Researcher: The target is a TonB C-terminal domain-containing protein from unclassified Gemmatimonadota: MPLSTQNAEGISRDPDIGISQLFSSEGPEVLSGPLPRYPELLRQAGIQGRVVLEATVDTTGRVELVSVTIVSATNPAFVEPARQALLATLFRPGEVGGRATRMRVRIPFEFTLKNGTAAVH

The starting design is an 82-residue minibinder: SSNFSAEEILNALDELLDAAGVTEEMKKIYLKAIKKLLKKGKKYSKKVAKILLEFIQSIFPGKEPPESFADVLKSLKDVVNQ

Modelled complex:
């Protein structure tokens, strides 16, 4: 994290650092959710991968449907399973100053195979 | 007819994957896996058709596939609905 000392003493300033000192904030946290489906073709082929999605979590802790974007994906066939899992995930909402606030999250999904069993992080 | 041979399916998927912008290296991996799924000399079953449709949807989510793929797509859907 770039620290505020660059902002205060004539080096550089980051107004976002100053703002965060005035308001306490806490990002959304996963409460529950399904594992993504492992695509059957990829499972049979032994193909593993990683997807990072970004989305907005609303004040009720749910992902907004049209907010989901792809940050990265090692294989495009993992994106839709990850998207469906993310859309079905319940979060504790993010907070600013103790108030539930819409916030964006980035969620990684790791698709791995151990003894033929799919695992997602 | 509406049923395609394994070779016809693989050729159509080659074109579909190009249209989806899949890298050549990834395309080879997918086609090898699909070829194994189709097993030499067999027509595709309902189970195989479902796996292929799942894969196509994952590669082309909410997009219209190329017109050249339309007959293959219909054939797969017909098999699933038998």
């Amino acid at each position: 994290m770039p620290l505020s000392t660059q902002n205060a003493e004539g080096i550089s300033r980051d107004p976002d650092i100053g703002i965060s000192q005035l308001f306490s904030s806490e990002g959304p946290e996963v409460l529950s959710g399904p594992l993504p489906r492992y695509p059957e073709l990829l499972r049979q082929a032994g193909i593993q991968g990683r997807v990072v999605l970004e989305a907005t979590v609303d004040t009720t802790g749910r992902v907004e449907l049209v907010s989901v974007t792809i940050v990265s994906a090692t294989n495009p066939a993992f994106v839709e399973p990850a998207r469906q899992a993310l859309l079905a995930t319940l979060f504790r909402p993010g907070e600013v100053g103790g108030r539930a606030t819409r916030m964006r999250v980035r969620i990684p999904f790791e698709f791995t195979l151990k003894n033929g069993t799919a695992a997602v992080h | 007819s509406s049923n395609f041979s394994a070779e016809e399916i693989l050729n159509a998927l080659d074109e579909l994957l190009d249209a989806a912008g899949v890298t050549e290296e990834m395309k080879k991996i997918y086609l090898k896996a699909i070829k194994k799924l189709l097993k030499k000399g067999k027509k595709y079953s309902k189970k195989v058709a479902k796996i292929l449709l799942e894969f196509i949807q994952s590669i082309f989510p909410g997009k219209e596939p190329p017109e050249s793929f339309a007959d293959v797509l219909k054939s797969l859907k017909d098999v699933v609905n038998q």

How does it sit?

Modeller: Its second and third helices form the interface. Binder A33, I34, L37, I51 and F55 surround target L41, while S58 and I59 rest on target A77. Binder Y30 hydrogen-bonds to target N75, and binder E54 forms a salt bridge with target R37. These complexes are computer models, and every binding outcome is a prediction drawn from them, not a measurement.

Researcher: The first step makes the binder replacements M26H and G41H. M26 grazes target T74 and N75; G41 has no steady contact.

Modeller: The pair is predicted to boost binding, and this becomes the parent sequence. H26 hydrogen-bonds to target T74's backbone and packs against N75 and P76, while binder Y30 gains a bond to target A77's backbone. H41 makes no lasting contact, so histidine's polar ring at 26 is the likelier cause, though it isn't isolated.

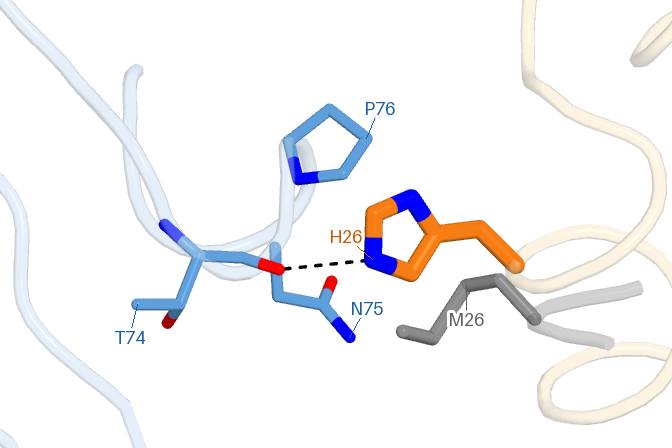
M26H beside target T74, N75 and P76, with the old side chain gray, the new one orange and the target blue. These views use one predicted model apiece and draw its polar contacts as dashes; the text follows the consensus of the predictions, so the two can differ.

Researcher: What about K47E, I51V, S58A and I59Q? The old residues respectively brush target Q44 and touch E40/L41, A77 and P76/A77.

Modeller: Predicted affinity decreases sharply, with no reliable placement on the target. Shortening I51 and making I59 polar may weaken two nonpolar contacts at once.

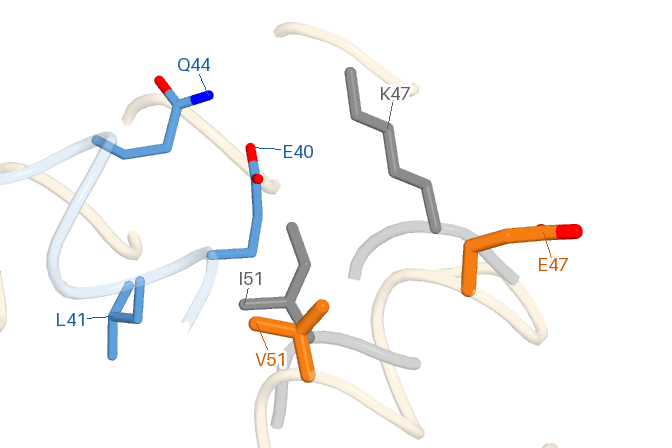
I51V and K47E near target E40, L41 and Q44.

Researcher: And A33Q, L37G, I59V and P61R? A33 and L37 touch target L41, I59 meets P76/A77, and P61 meets E80.

Modeller: A large predicted loss, and the binder's position becomes uncertain. Glycine removes a side chain from target L41 and may loosen the helix, but any of the four could contribute.

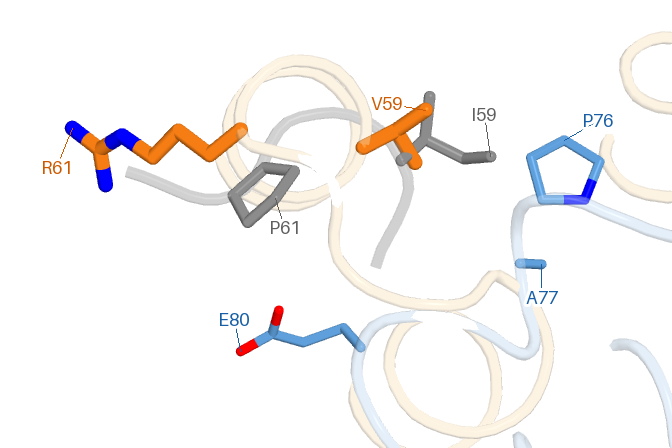
I59V and P61R overlaid on the parent's pose, near target P76, A77 and E80.

Researcher: Take H26F with Y30N. H26 lies along target T74 to P76, and Y30 along N75 to A77.

Modeller: That scores far below the parent sequence. F26 still touches target T74 and P76 but cannot make histidine's hydrogen bond. N30 keeps only the bond to target N75, and binder I29 leaves target I47. Polar contact without the ring's packing seems insufficient.

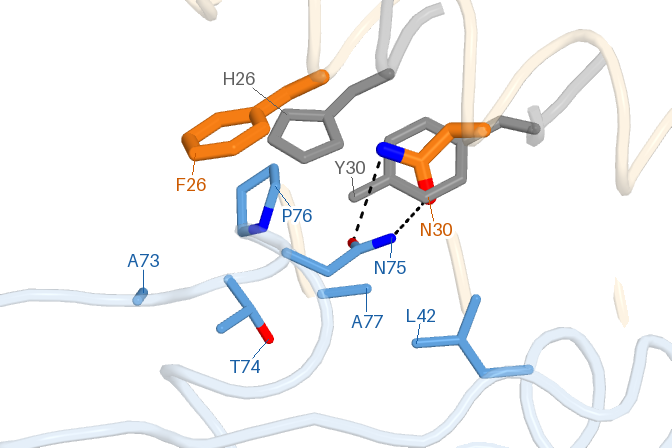
Y30N and H26F facing target L42 and A73 to A77.

Researcher: How do F55L and Q57H fare? F55 spans target L41, L42 and A77; Q57 skims E80.

Modeller: This is expected to be a much weaker binder. L55 reaches only target L41, H57 has no steady partner, and binder I59 loses target A77. Although Y30 picks up target L42, leucine probably leaves the space underfilled.

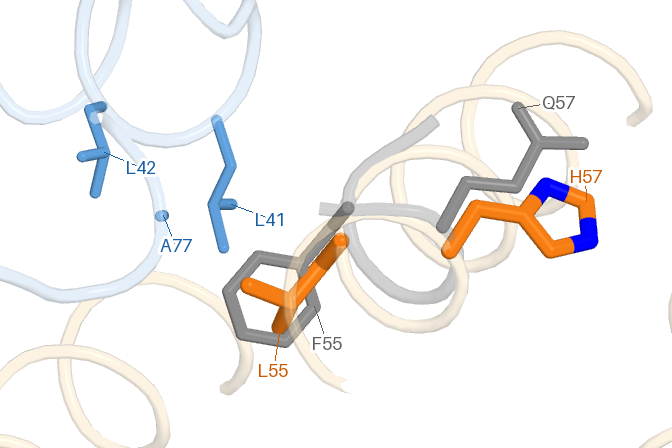
F55L and Q57H with target L41, L42 and A77.

Researcher: Consider Y30F, E54Q, F55W and Q57G. Besides the contacts described for the others, E54 touches target P39 and bonds to E40's backbone.

Modeller: They are predicted to diminish binding greatly, leaving no dependable pose. Phenylalanine lacks tyrosine's hydrogen-bonding hydroxyl, and tryptophan may crowd position 55.

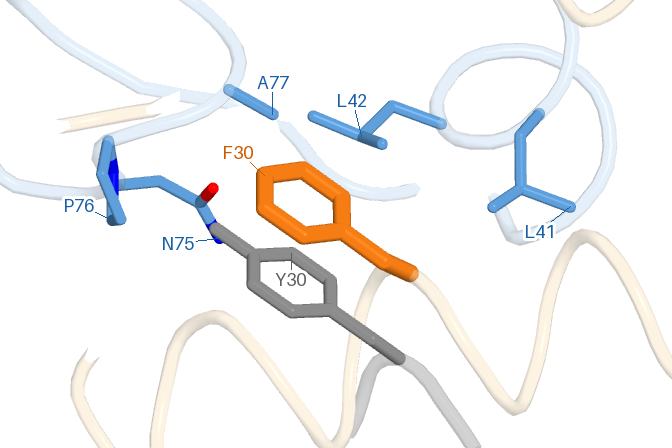
Y30F overlaid on the parent's pose, by target L41, L42 and N75 to A77.

Researcher: What of Q57K and I59Q, at the edge of target E80 and on P76/A77 respectively?

Modeller: The predicted loss is large. Neither new residue holds a contact. Binder L37 gains target Q44, but H26 loses its bond to target T74, and both H26 and Y30 lose packing against N75. Isoleucine's nonpolar contact may steady that neighbourhood.

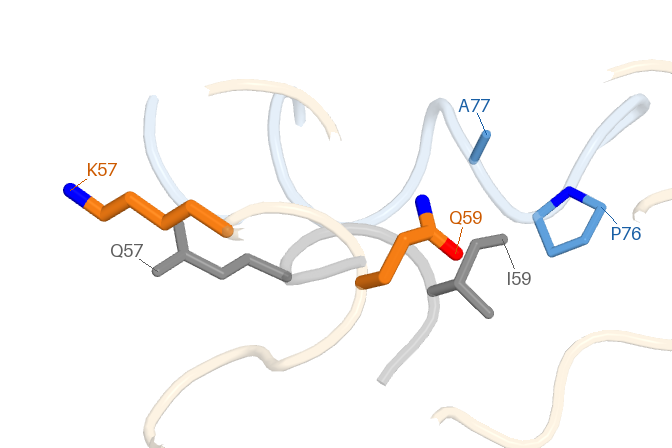
I59Q and Q57K near target P76 and A77.

Researcher: Now K47R, E54R, F55Y and S58L, where the old residues meet target Q44, P39/E40, L41/L42/A77 and A77.

Modeller: The variant scores well below the parent sequence and has no convincing pose. Arginine at 54 could repel target R37, and tyrosine adds a hydroxyl to a nonpolar spot.

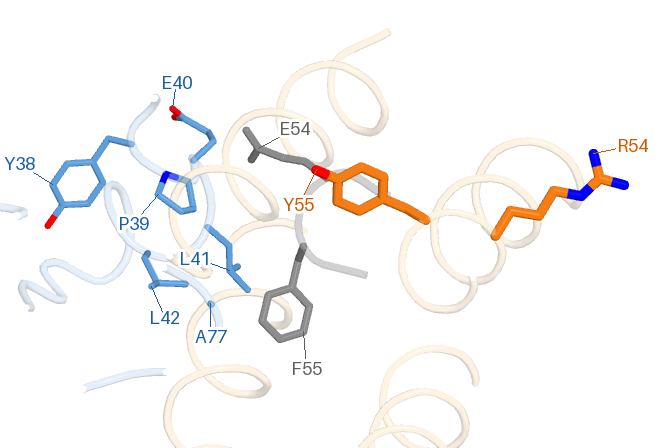
E54R and F55Y overlaid on the parent's pose, by target Y38 to L42 and A77.

Researcher: And Y30T, I34M, F55E and Q57E? Y30 covers target N75 to A77, I34 and F55 share L41, and Q57 brushes E80.

Modeller: Predicted affinity decreases steeply, and no clear arrangement emerges. Two aromatic rings disappear, and a charge beside target L41 is probably costly.

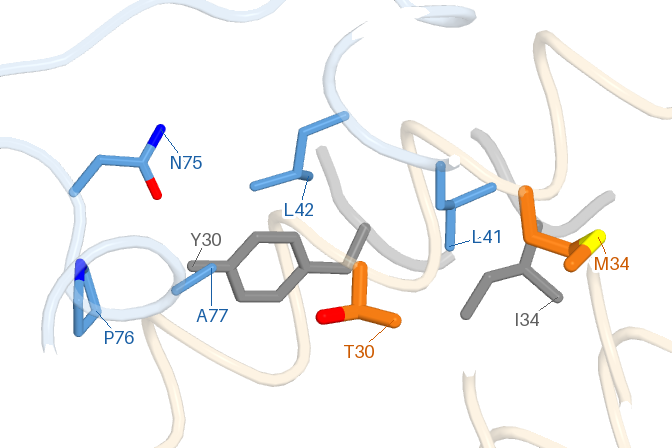
Y30T and I34M near target L41, L42 and N75 to A77.

Researcher: What happens with Y30W and L37V? Y30 bonds to target N75 and A77; L37 rests on L41.

Modeller: A far weaker binder is expected, its placement unresolved. Tryptophan may not fit tyrosine's space or reproduce its bonds, though the shorter valine could also matter.

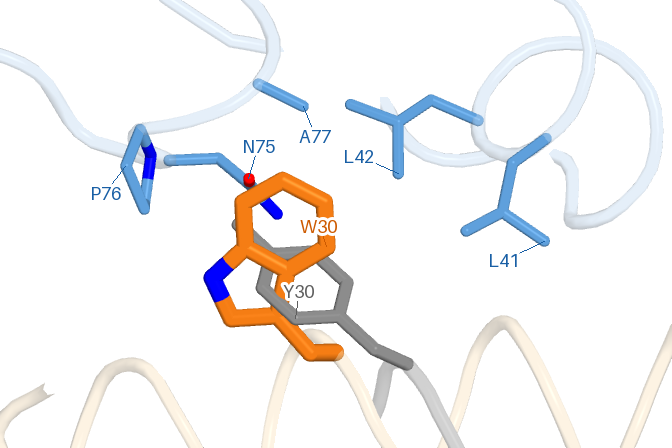
Y30W with target L41, L42 and N75 to A77.

Researcher: Next come I34V, E54N, Q57H and P61K. I34 touches target L41, E54 meets P39/E40, and the other two lie by E80.

Modeller: Another large predicted loss, without a trustworthy pose. The shorter side chains at 34 and 54 may fall short of their partners.

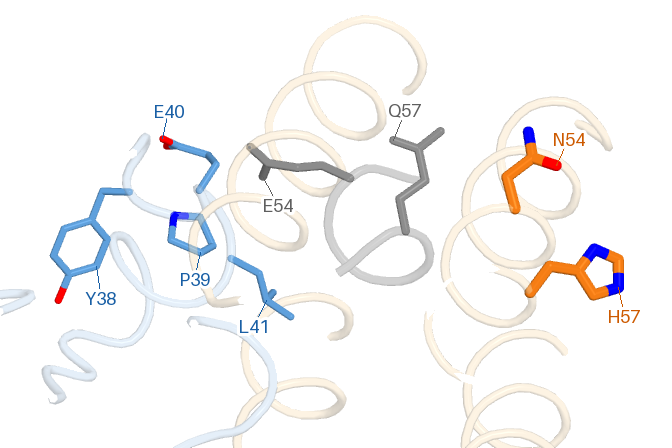
E54N and Q57H overlaid on the parent's pose, by target Y38 to L41.

Researcher: How about Y30Q, I34P, L37M and S58L? Y30 and S58 share target A77; I34 and L37 share L41.

Modeller: These are predicted to diminish binding severely, with no settled position. Proline likely disrupts the second helix just as tyrosine's ring is lost.

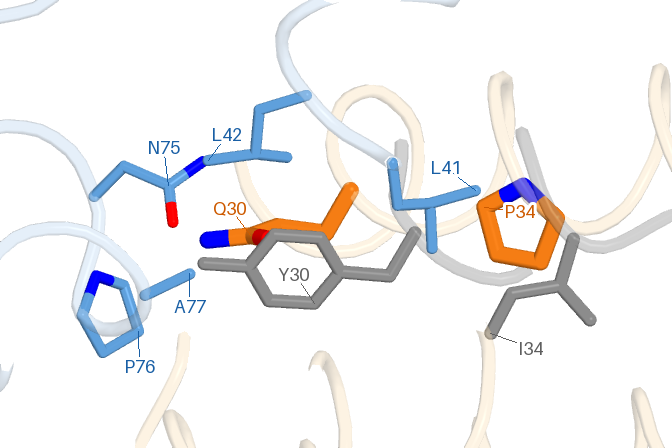
Y30Q and I34P near target L41, L42 and N75 to A77.

Researcher: Take L37Q, K47E, E54F and S58A, whose old residues meet target L41, Q44, P39/E40 and A77.

Modeller: The design scores far below the parent sequence and cannot be placed reliably. Polarity beside target L41 and the loss of E54's hydrogen bond are plausible causes.

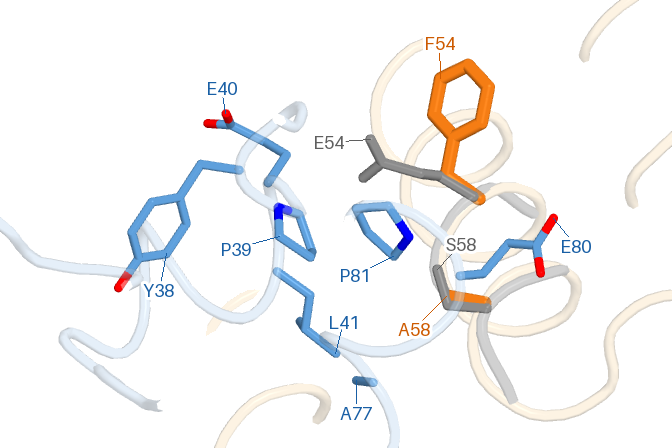
E54F and S58A overlaid on the parent's pose, by target Y38 to L41, A77, E80 and P81.

Researcher: And H26N with H41G? H26 bonds to target T74 and touches N75/P76; H41 has no steady partner.

Modeller: Predicted affinity decreases greatly, and the pose is uncertain. Asparagine can donate a hydrogen bond but lacks histidine's ring and reach. Restoring glycine could also destabilize the helix.

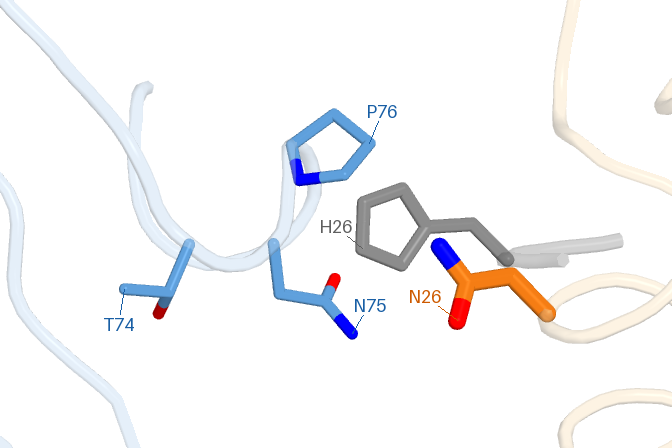
H26N beside target T74, N75 and P76.

Researcher: What about V22I, T23S, L37V and S58M? V22 and T23 hold no steady contacts, L37 touches target L41, and S58 touches A77.

Modeller: This is expected to be a stronger binder, and it becomes the parent sequence. I22 reaches target P76, and M58 stretches across P39, E80 and P81. V37 only grazes target L41 and Q44, and S23 stays uninvolved. Binder Y30 gains target L42 while F55 gives up A77. Added packing on the prolines probably helps. Valine's acceptance here also points to Y30W as the earlier problem.

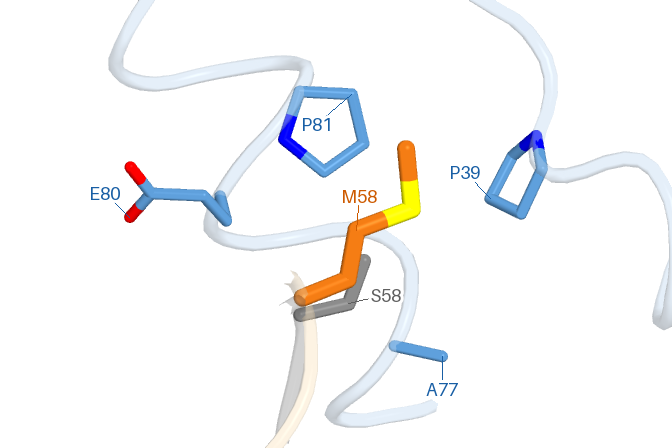
S58M with target P39, A77, E80 and P81.

Researcher: Consider K43G, F60A, E67K and V80A, none at a position in steady contact with the target.

Modeller: There is a predicted gain, so all four carry forward. The new residues make no steady contacts either, but binder V37 settles against target L41 and Q44, and I59 gains target P76. The effect seems indirect, and the contacts don't reveal its source.

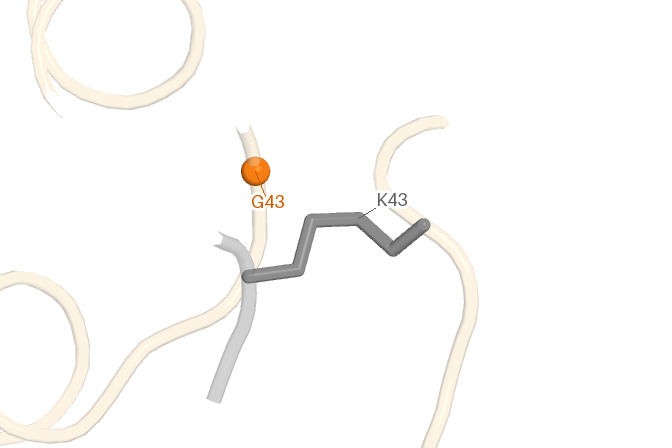
K43G, with no target residue close enough to draw.

Researcher: Which design comes out best?

Modeller: This last one, which scores far above the start and has a confidently modelled interface: SSNFSAEEILNALDELLDAAGISEEHKKIYLKAIKKVLKKHKGYSKKVAKILLEFIQMIAPGKEPPKSFADVLKSLKDVANQ

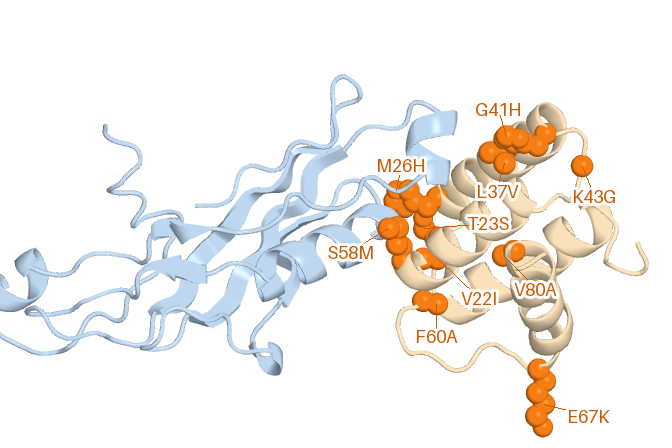
The final complex, target pale blue and binder pale orange, with side chains that differ from the start as orange spheres.

Researcher: What does this target want from a binder?

Modeller: The predictions favor nonpolar cover for target L41 from binder A33, I34, V37, I51 and F55. Along target T74 to A77, they favor rings that both pack and hydrogen-bond, H26 and Y30. Target P39, P76 and P81 suit the nonpolar I22, M58 and I59, while binder E54 supplies an acid for target R37 and a bond to E40's backbone.

They disfavor replacing Y30, E54 or F55, making position 59 polar, and putting proline or glycine within the contacting stretch of the second helix. Because the replacements come in groups, each individual preference remains an inference.